The surface this nanobody covers on its target, a Rap1a immunity protein domain-containing protein from a Gammaproteobacteria bacterium, is mostly helical, with adjoining loops and a mix of charged and hydrophobic side chains. All structures and binding outcomes here are computed; none comes from an experiment.

Target sequence: MRRKGLLKWTLAALLISSAHSAKALNATRCVFLAKAYEFHLQDPATLSQSQAFDAAFFLGYVAGFVGAERSFTLPRESTLADWADIVGRFAKTHPELHDRSRAECVFKALTEAFQQA

Starting nanobody: QVQLVESGGGLVQAGGSLRLSCAASGRTQSLLTMGWFRQAPGKEREFVAAIRLVRGSTYYADSVKGRFTISRDNAKNTVYLQMNSLKPEDTAVYYCAASVFSNPRSMERKYYKYWGQGTQVTVSS

The predicted pose of the binder on its target:
Amino acid sequence: MRRKGLLKWTLAALLISSAHSAKALNATRCVFLAKAYEFHLQDPATLSQSQAFDAAFFLGYVAGFVGAERSFTLPRESTLADWADIVGRFAKTHPELHDRSRAECVFKALTEAFQQA
Amino acid sequence: QVQLVESGGGLVQAGGSLRLSCAASGRTQSLLTMGWFRQAPGKEREFVAAIRLVRGSTYYADSVKGRFTISRDNAKNTVYLQMNSLKPEDTAVYYCAASVFSNPRSMERKYYKYWGQGTQVTVSS
């Protein structure tokens, strides 16, 4: 009885821990940008609370990255909406980069769009 | 590194129609707006129409509203300008242009980074 019960709880704990770890890794990776951008494009009324949070976090992350990044100057005429579309489309069209950090993808996307180096 | 290639220009009678196409190639994922400008002989290049590539919003010069329609096919990286009820005043070289900006200022020529070589449209009376 105790051994059977312990095995059930151990398997459940491993499955929960494994799912949690995978979600955390995705959130720091470029693939997060692609997924959160898809939620950002959808009607807010269709989103779960978790999806709405990810869409909002995506916008905040891009804005914060631009505010902190000192190696390039973005045109005055560009907006957060522009940056989000550039970053999100870049991530969607570069699945080979999905395991890279989300910071690397934001930098690459914005540099490719606005700088000619 | 984006290349724009226009097609569909030609000679047409007043009241007629033409459809212009502009195909984009290269690193097109950063493009947020595509549009059309035109230049008549002896005149400045002027805005005609633009479309936001993500959201599909459209913008038109007053002189073409109701007669011209801009549309997009994102799968082909192509935009179209359907020109109806053409007038001799529409005679010009039509240039495709692409921008990394999506704001209302996309009517201004200076925000377009990439340009096609132009296609002639001639409307006879």

Numbering runs sequentially along each chain, not by an antibody scheme. At the start, the binder's CDR1 loop meets target D82, D85, I86, R89, E112 and A113. CDR2 reaches target H40 and D85, while CDR3 covers target P75, E77, S78, D82 and F114. Each candidate is compared with the parent sequence, the best design so far.

What does R105->S in the binder's CDR3 do?

Result: Computed binding stays about level, and the parent sequence is kept. Neither the long, charged arginine nor the small serine holds a steady target contact, which probably explains the indifference. Elsewhere, binder Q29 gains contact with target H94, to no evident benefit.

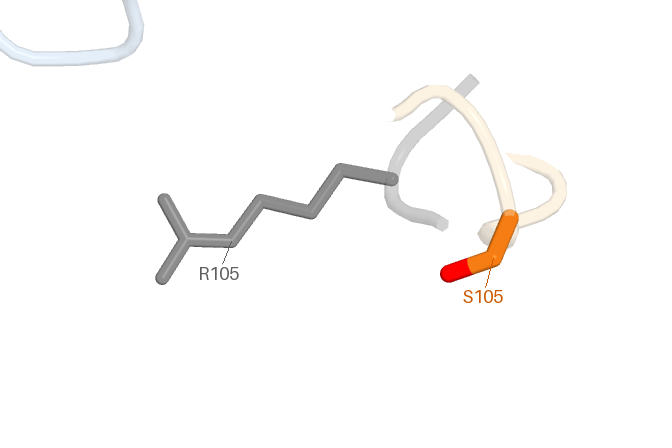
R105->S, with the old binder laid onto the new pose, the old side chain gray and the new one orange; target residues, blue in close-ups, are too distant to appear. Here and below, any dashes link polar atoms that lie close in one sampled model; the text follows the consensus of the predictions, so the two can differ.

How does Y111->H in CDR3 fare?

Result: The predicted effect is neutral, so tyrosine stays. Histidine's smaller ring rests against target E77 as the tyrosine does.

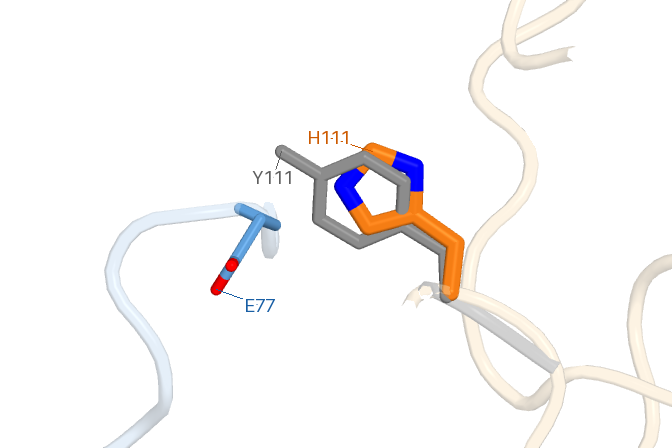
Y111->H beside target E77.

What happens when R27->K in CDR1 is paired with F101->L in CDR3?

Result: Computed binding goes up, and both substitutions enter the parent sequence. Lysine keeps arginine's positive charge, along with its packing and salt bridge to target E112. Leucine, smaller than phenylalanine, still lies against target E77 and S78 but loses P75. Binder K113 also gains a hydrogen bond to the backbone of target A113. That bond may contribute, but neither substitution can be credited alone.

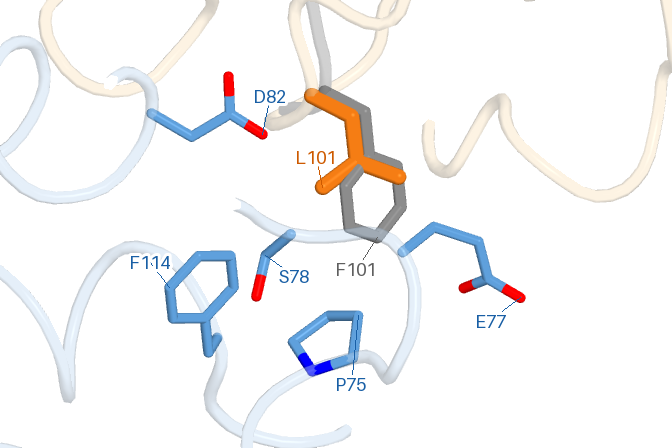
F101->L with target P75, E77, S78, D82 and F114.

What comes of V100->P in CDR3?

Result: The predicted effect is positive, and proline is carried forward. Both side chains sit against target F114, a natural partner for nonpolar groups, while the backbone of binder Q29 loses its hydrogen bond to target R89. These contacts do not explain the gain. Proline restricts backbone motion and may steady the loop in a suitable shape.

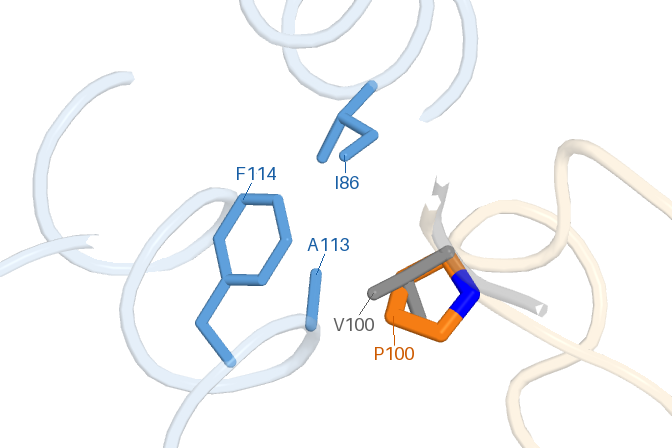
V100->P with target I86, A113 and F114.

How does Y111->F compare with the parent sequence?

Result: There is little change in computed binding, and the substitution is set aside. Phenylalanine keeps the contact with target E77 without tyrosine's hydroxyl, suggesting that this group adds little.

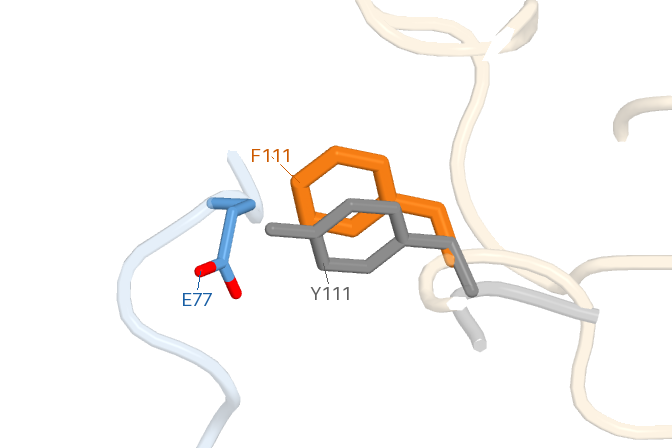
Y111->F next to target E77.

What follows from combining R55->A in CDR2 with L101->K in CDR3?

Result: Computed binding goes down sharply, and neither substitution is kept. In the parent sequence, binder R55 forms a salt bridge with target D85, and binder L101 leans on target E77 and S78. The candidate cannot be placed reliably on the target, so its contacts are unknown. Removing the salt bridge, putting a charge at a packing position, or both could be responsible.

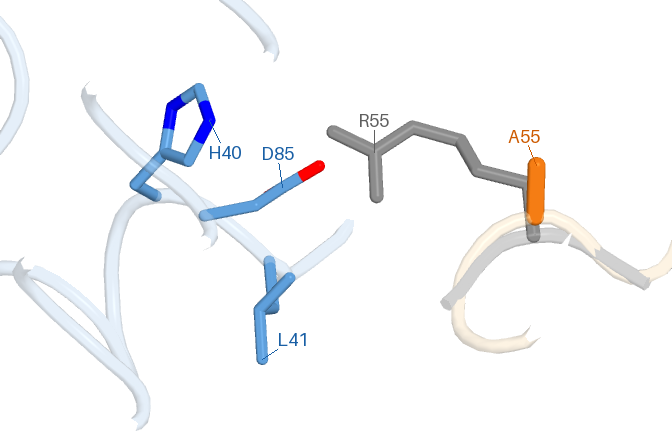
R55->A, with the candidate laid onto the earlier design's pose, near target H40, L41 and D85.

What does Q29->W in CDR1 do?

Result: The predicted effect is strongly positive, and this candidate becomes the parent sequence. Glutamine lies against target R89, F90 and H94 and hydrogen bonds to E112. Tryptophan gives up that bond but keeps the packing and extends it to target I86, A109 and E112, while its backbone regains the hydrogen bond to R89. The broad indole ring probably fills this partly hydrophobic patch more fully than glutamine can. Elsewhere, the backbone of binder S102 gains a hydrogen bond to target D82, and binder K27 loses its packing against target E112 while keeping the salt bridge.

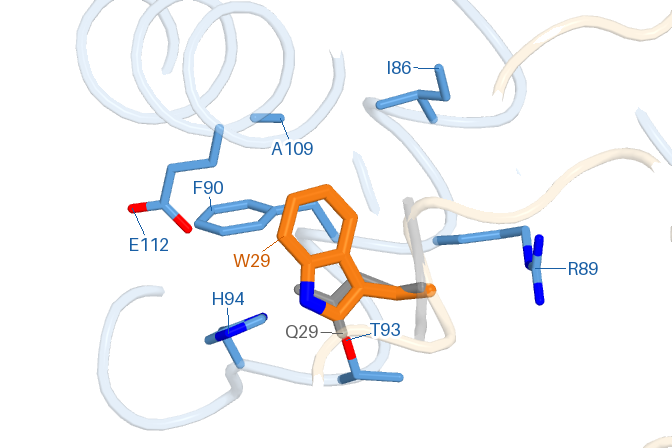
Q29->W among target I86, R89, F90, T93, H94, A109 and E112.

How does V54->I in CDR2 turn out?

Result: Computed binding holds steady, so valine remains. Valine touches target D85, and the longer isoleucine reaches R89 as well. Binder Q1 also gains a hydrogen bond to target Q116. Added contacts evidently need not improve a prediction.

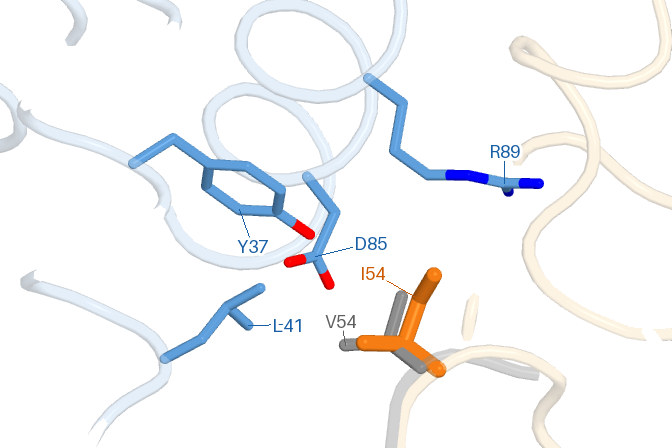
V54->I with target Y37, L41, D85 and R89.

What is the effect of S102->N in CDR3?

Result: The predicted effect is negligible, and serine is retained. Both residues hydrogen bond to target D82 through backbone and side chain. Asparagine adds a bond to target D85, which may only repay the cost of drawing these polar groups out of water.

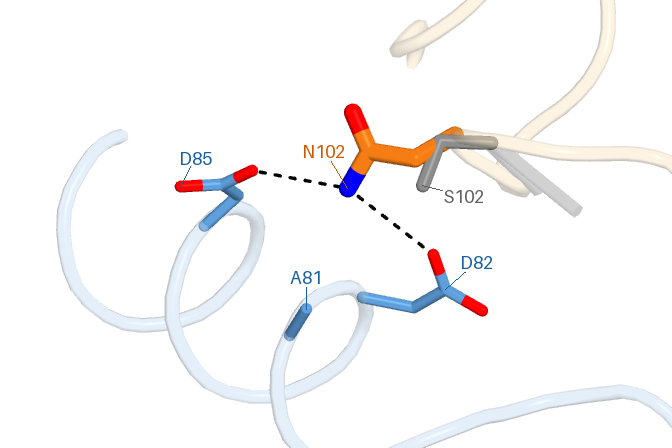
S102->N with target A81, D82 and D85.

What happens with Y111->V?

Result: Computed binding is essentially unchanged, and the parent sequence stands. The short valine loses tyrosine's contact with target E77 and finds no steady replacement, which suggests that this contact contributes little.

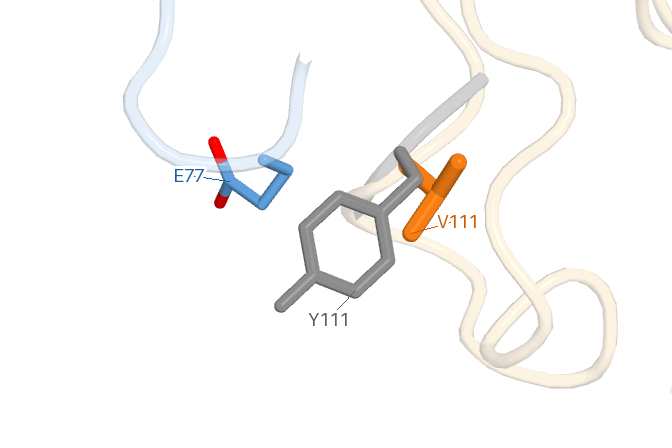
Y111->V shown with target E77.

How does N103->V in CDR3 fare?

Result: The candidate is about even with the parent sequence in computed binding and is not adopted. Asparagine only grazes target E77, and valine has no lasting target contact, so the added hydrophobic surface seems to lack a partner.

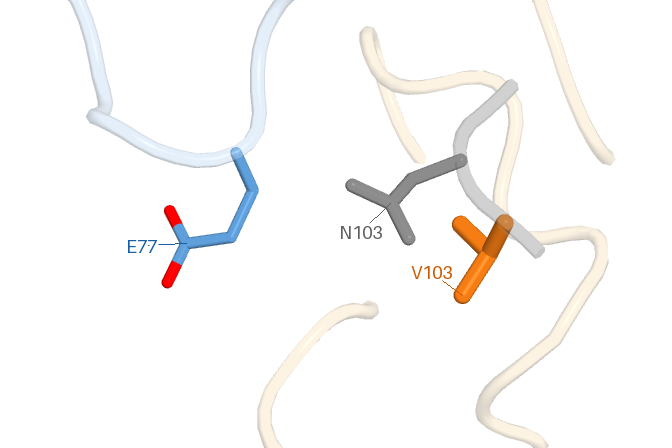
N103->V shown with target E77.

What does Y111->L bring?

Result: Its predicted effect is neutral, leaving tyrosine in place. Leucine meets target E77 as tyrosine does, so that contact does not require an aromatic ring.

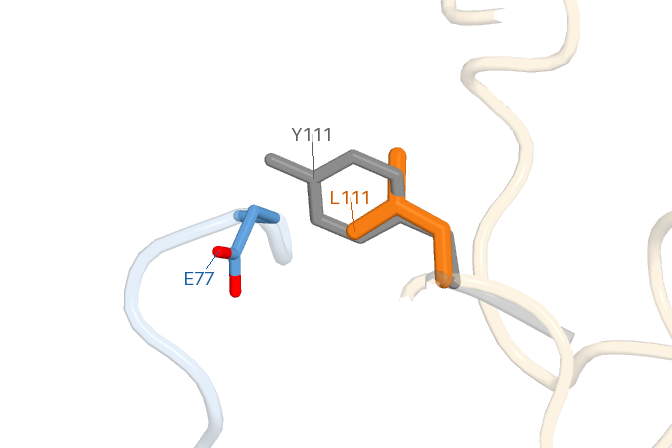
Y111->L alongside target E77.

Where does V54->L take the design?

Result: Computed binding hardly moves, and valine stays. Like isoleucine, leucine keeps the contact with target D85 and adds R89. Extra hydrocarbon beside these charged residues appears to earn little.

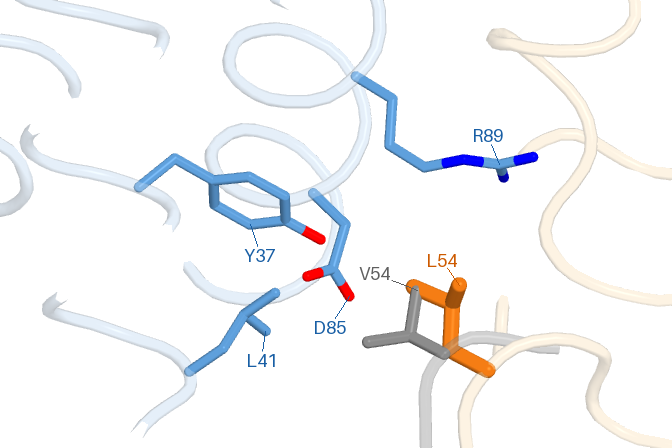
V54->L near target Y37, L41, D85 and R89.

What comes of L101->I in CDR3?

Result: No clear shift appears in computed binding, so leucine is kept. In the current parent sequence, leucine contacts target E77, S78 and F114. Isoleucine, which branches closer to the backbone, keeps E77 and trades the others for target P75. The two arrangements seem to serve about equally.

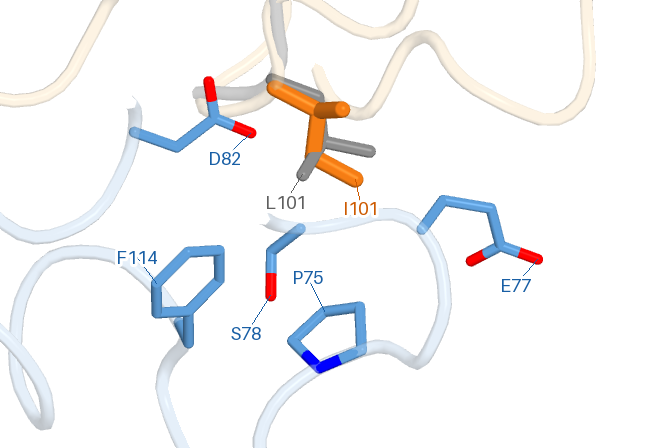
L101->I with target P75, E77, S78, D82 and F114.

What does L32->G in CDR1 do?

Result: The predicted effect is negative, and leucine remains. Its side chain lies across target D82, D85 and I86, whereas glycine merely brushes target R89. The backbone of binder W29 also loses its hydrogen bond to R89. Lost packing is a likely cause, and glycine's flexibility may loosen the loop as well.

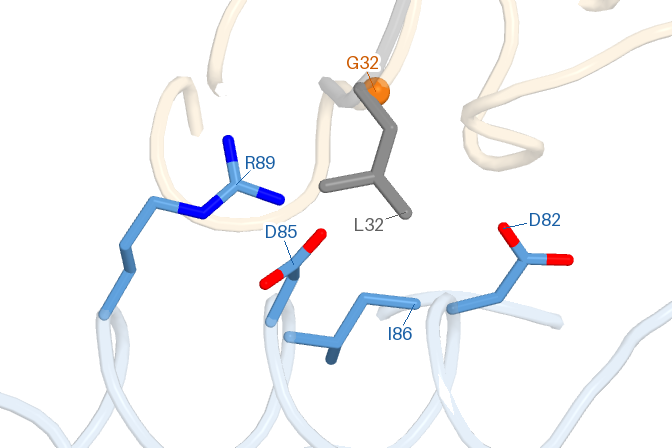
L32->G with target D82, D85, I86 and R89.

The best design overall carries R27->K, Q29->W, V100->P and F101->L, and its computed binding is far above that of the starting nanobody, with a confidently modelled interface.

Final sequence: QVQLVESGGGLVQAGGSLRLSCAASGKTWSLLTMGWFRQAPGKEREFVAAIRLVRGSTYYADSVKGRFTISRDNAKNTVYLQMNSLKPEDTAVYYCAASPLSNPRSMERKYYKYWGQGTQVTVSS

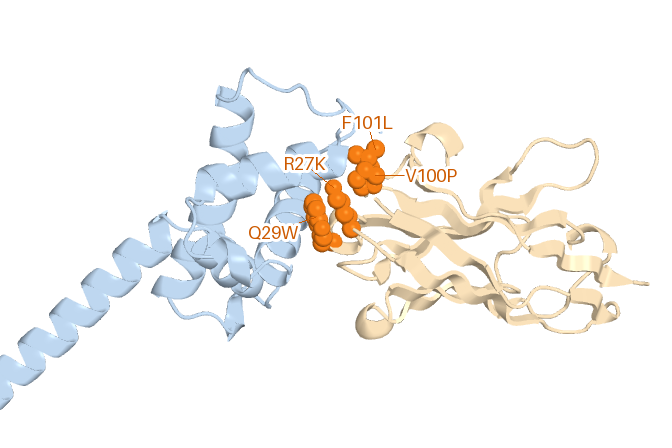
The whole final complex, with the target pale blue, the binder pale orange and side chains that differ from the start as orange spheres.

Against this target, the predictions favor close packing by CDR1 on the helical surface. The clearest preference is for a large aromatic side chain, tryptophan, at binder position 29, against target I86, R89, F90, H94, A109 and E112. Leucine at binder position 32 covers target D82, D85 and I86. Either arginine or lysine at binder position 27 supplies a salt bridge to target E112.

In CDR3, the predictions favor proline at position 100 against target F114, leucine or isoleucine at 101 beside target E77, and a small polar residue at 102, where serine and asparagine both hydrogen bond to target D82. Binder positions 54, 103, 105 and 111 tolerate the substitutions tried without predicted gain. The changes to avoid, on these predictions, are stripping the side chain from binder position 32 and combining alanine at 55 with lysine at 101.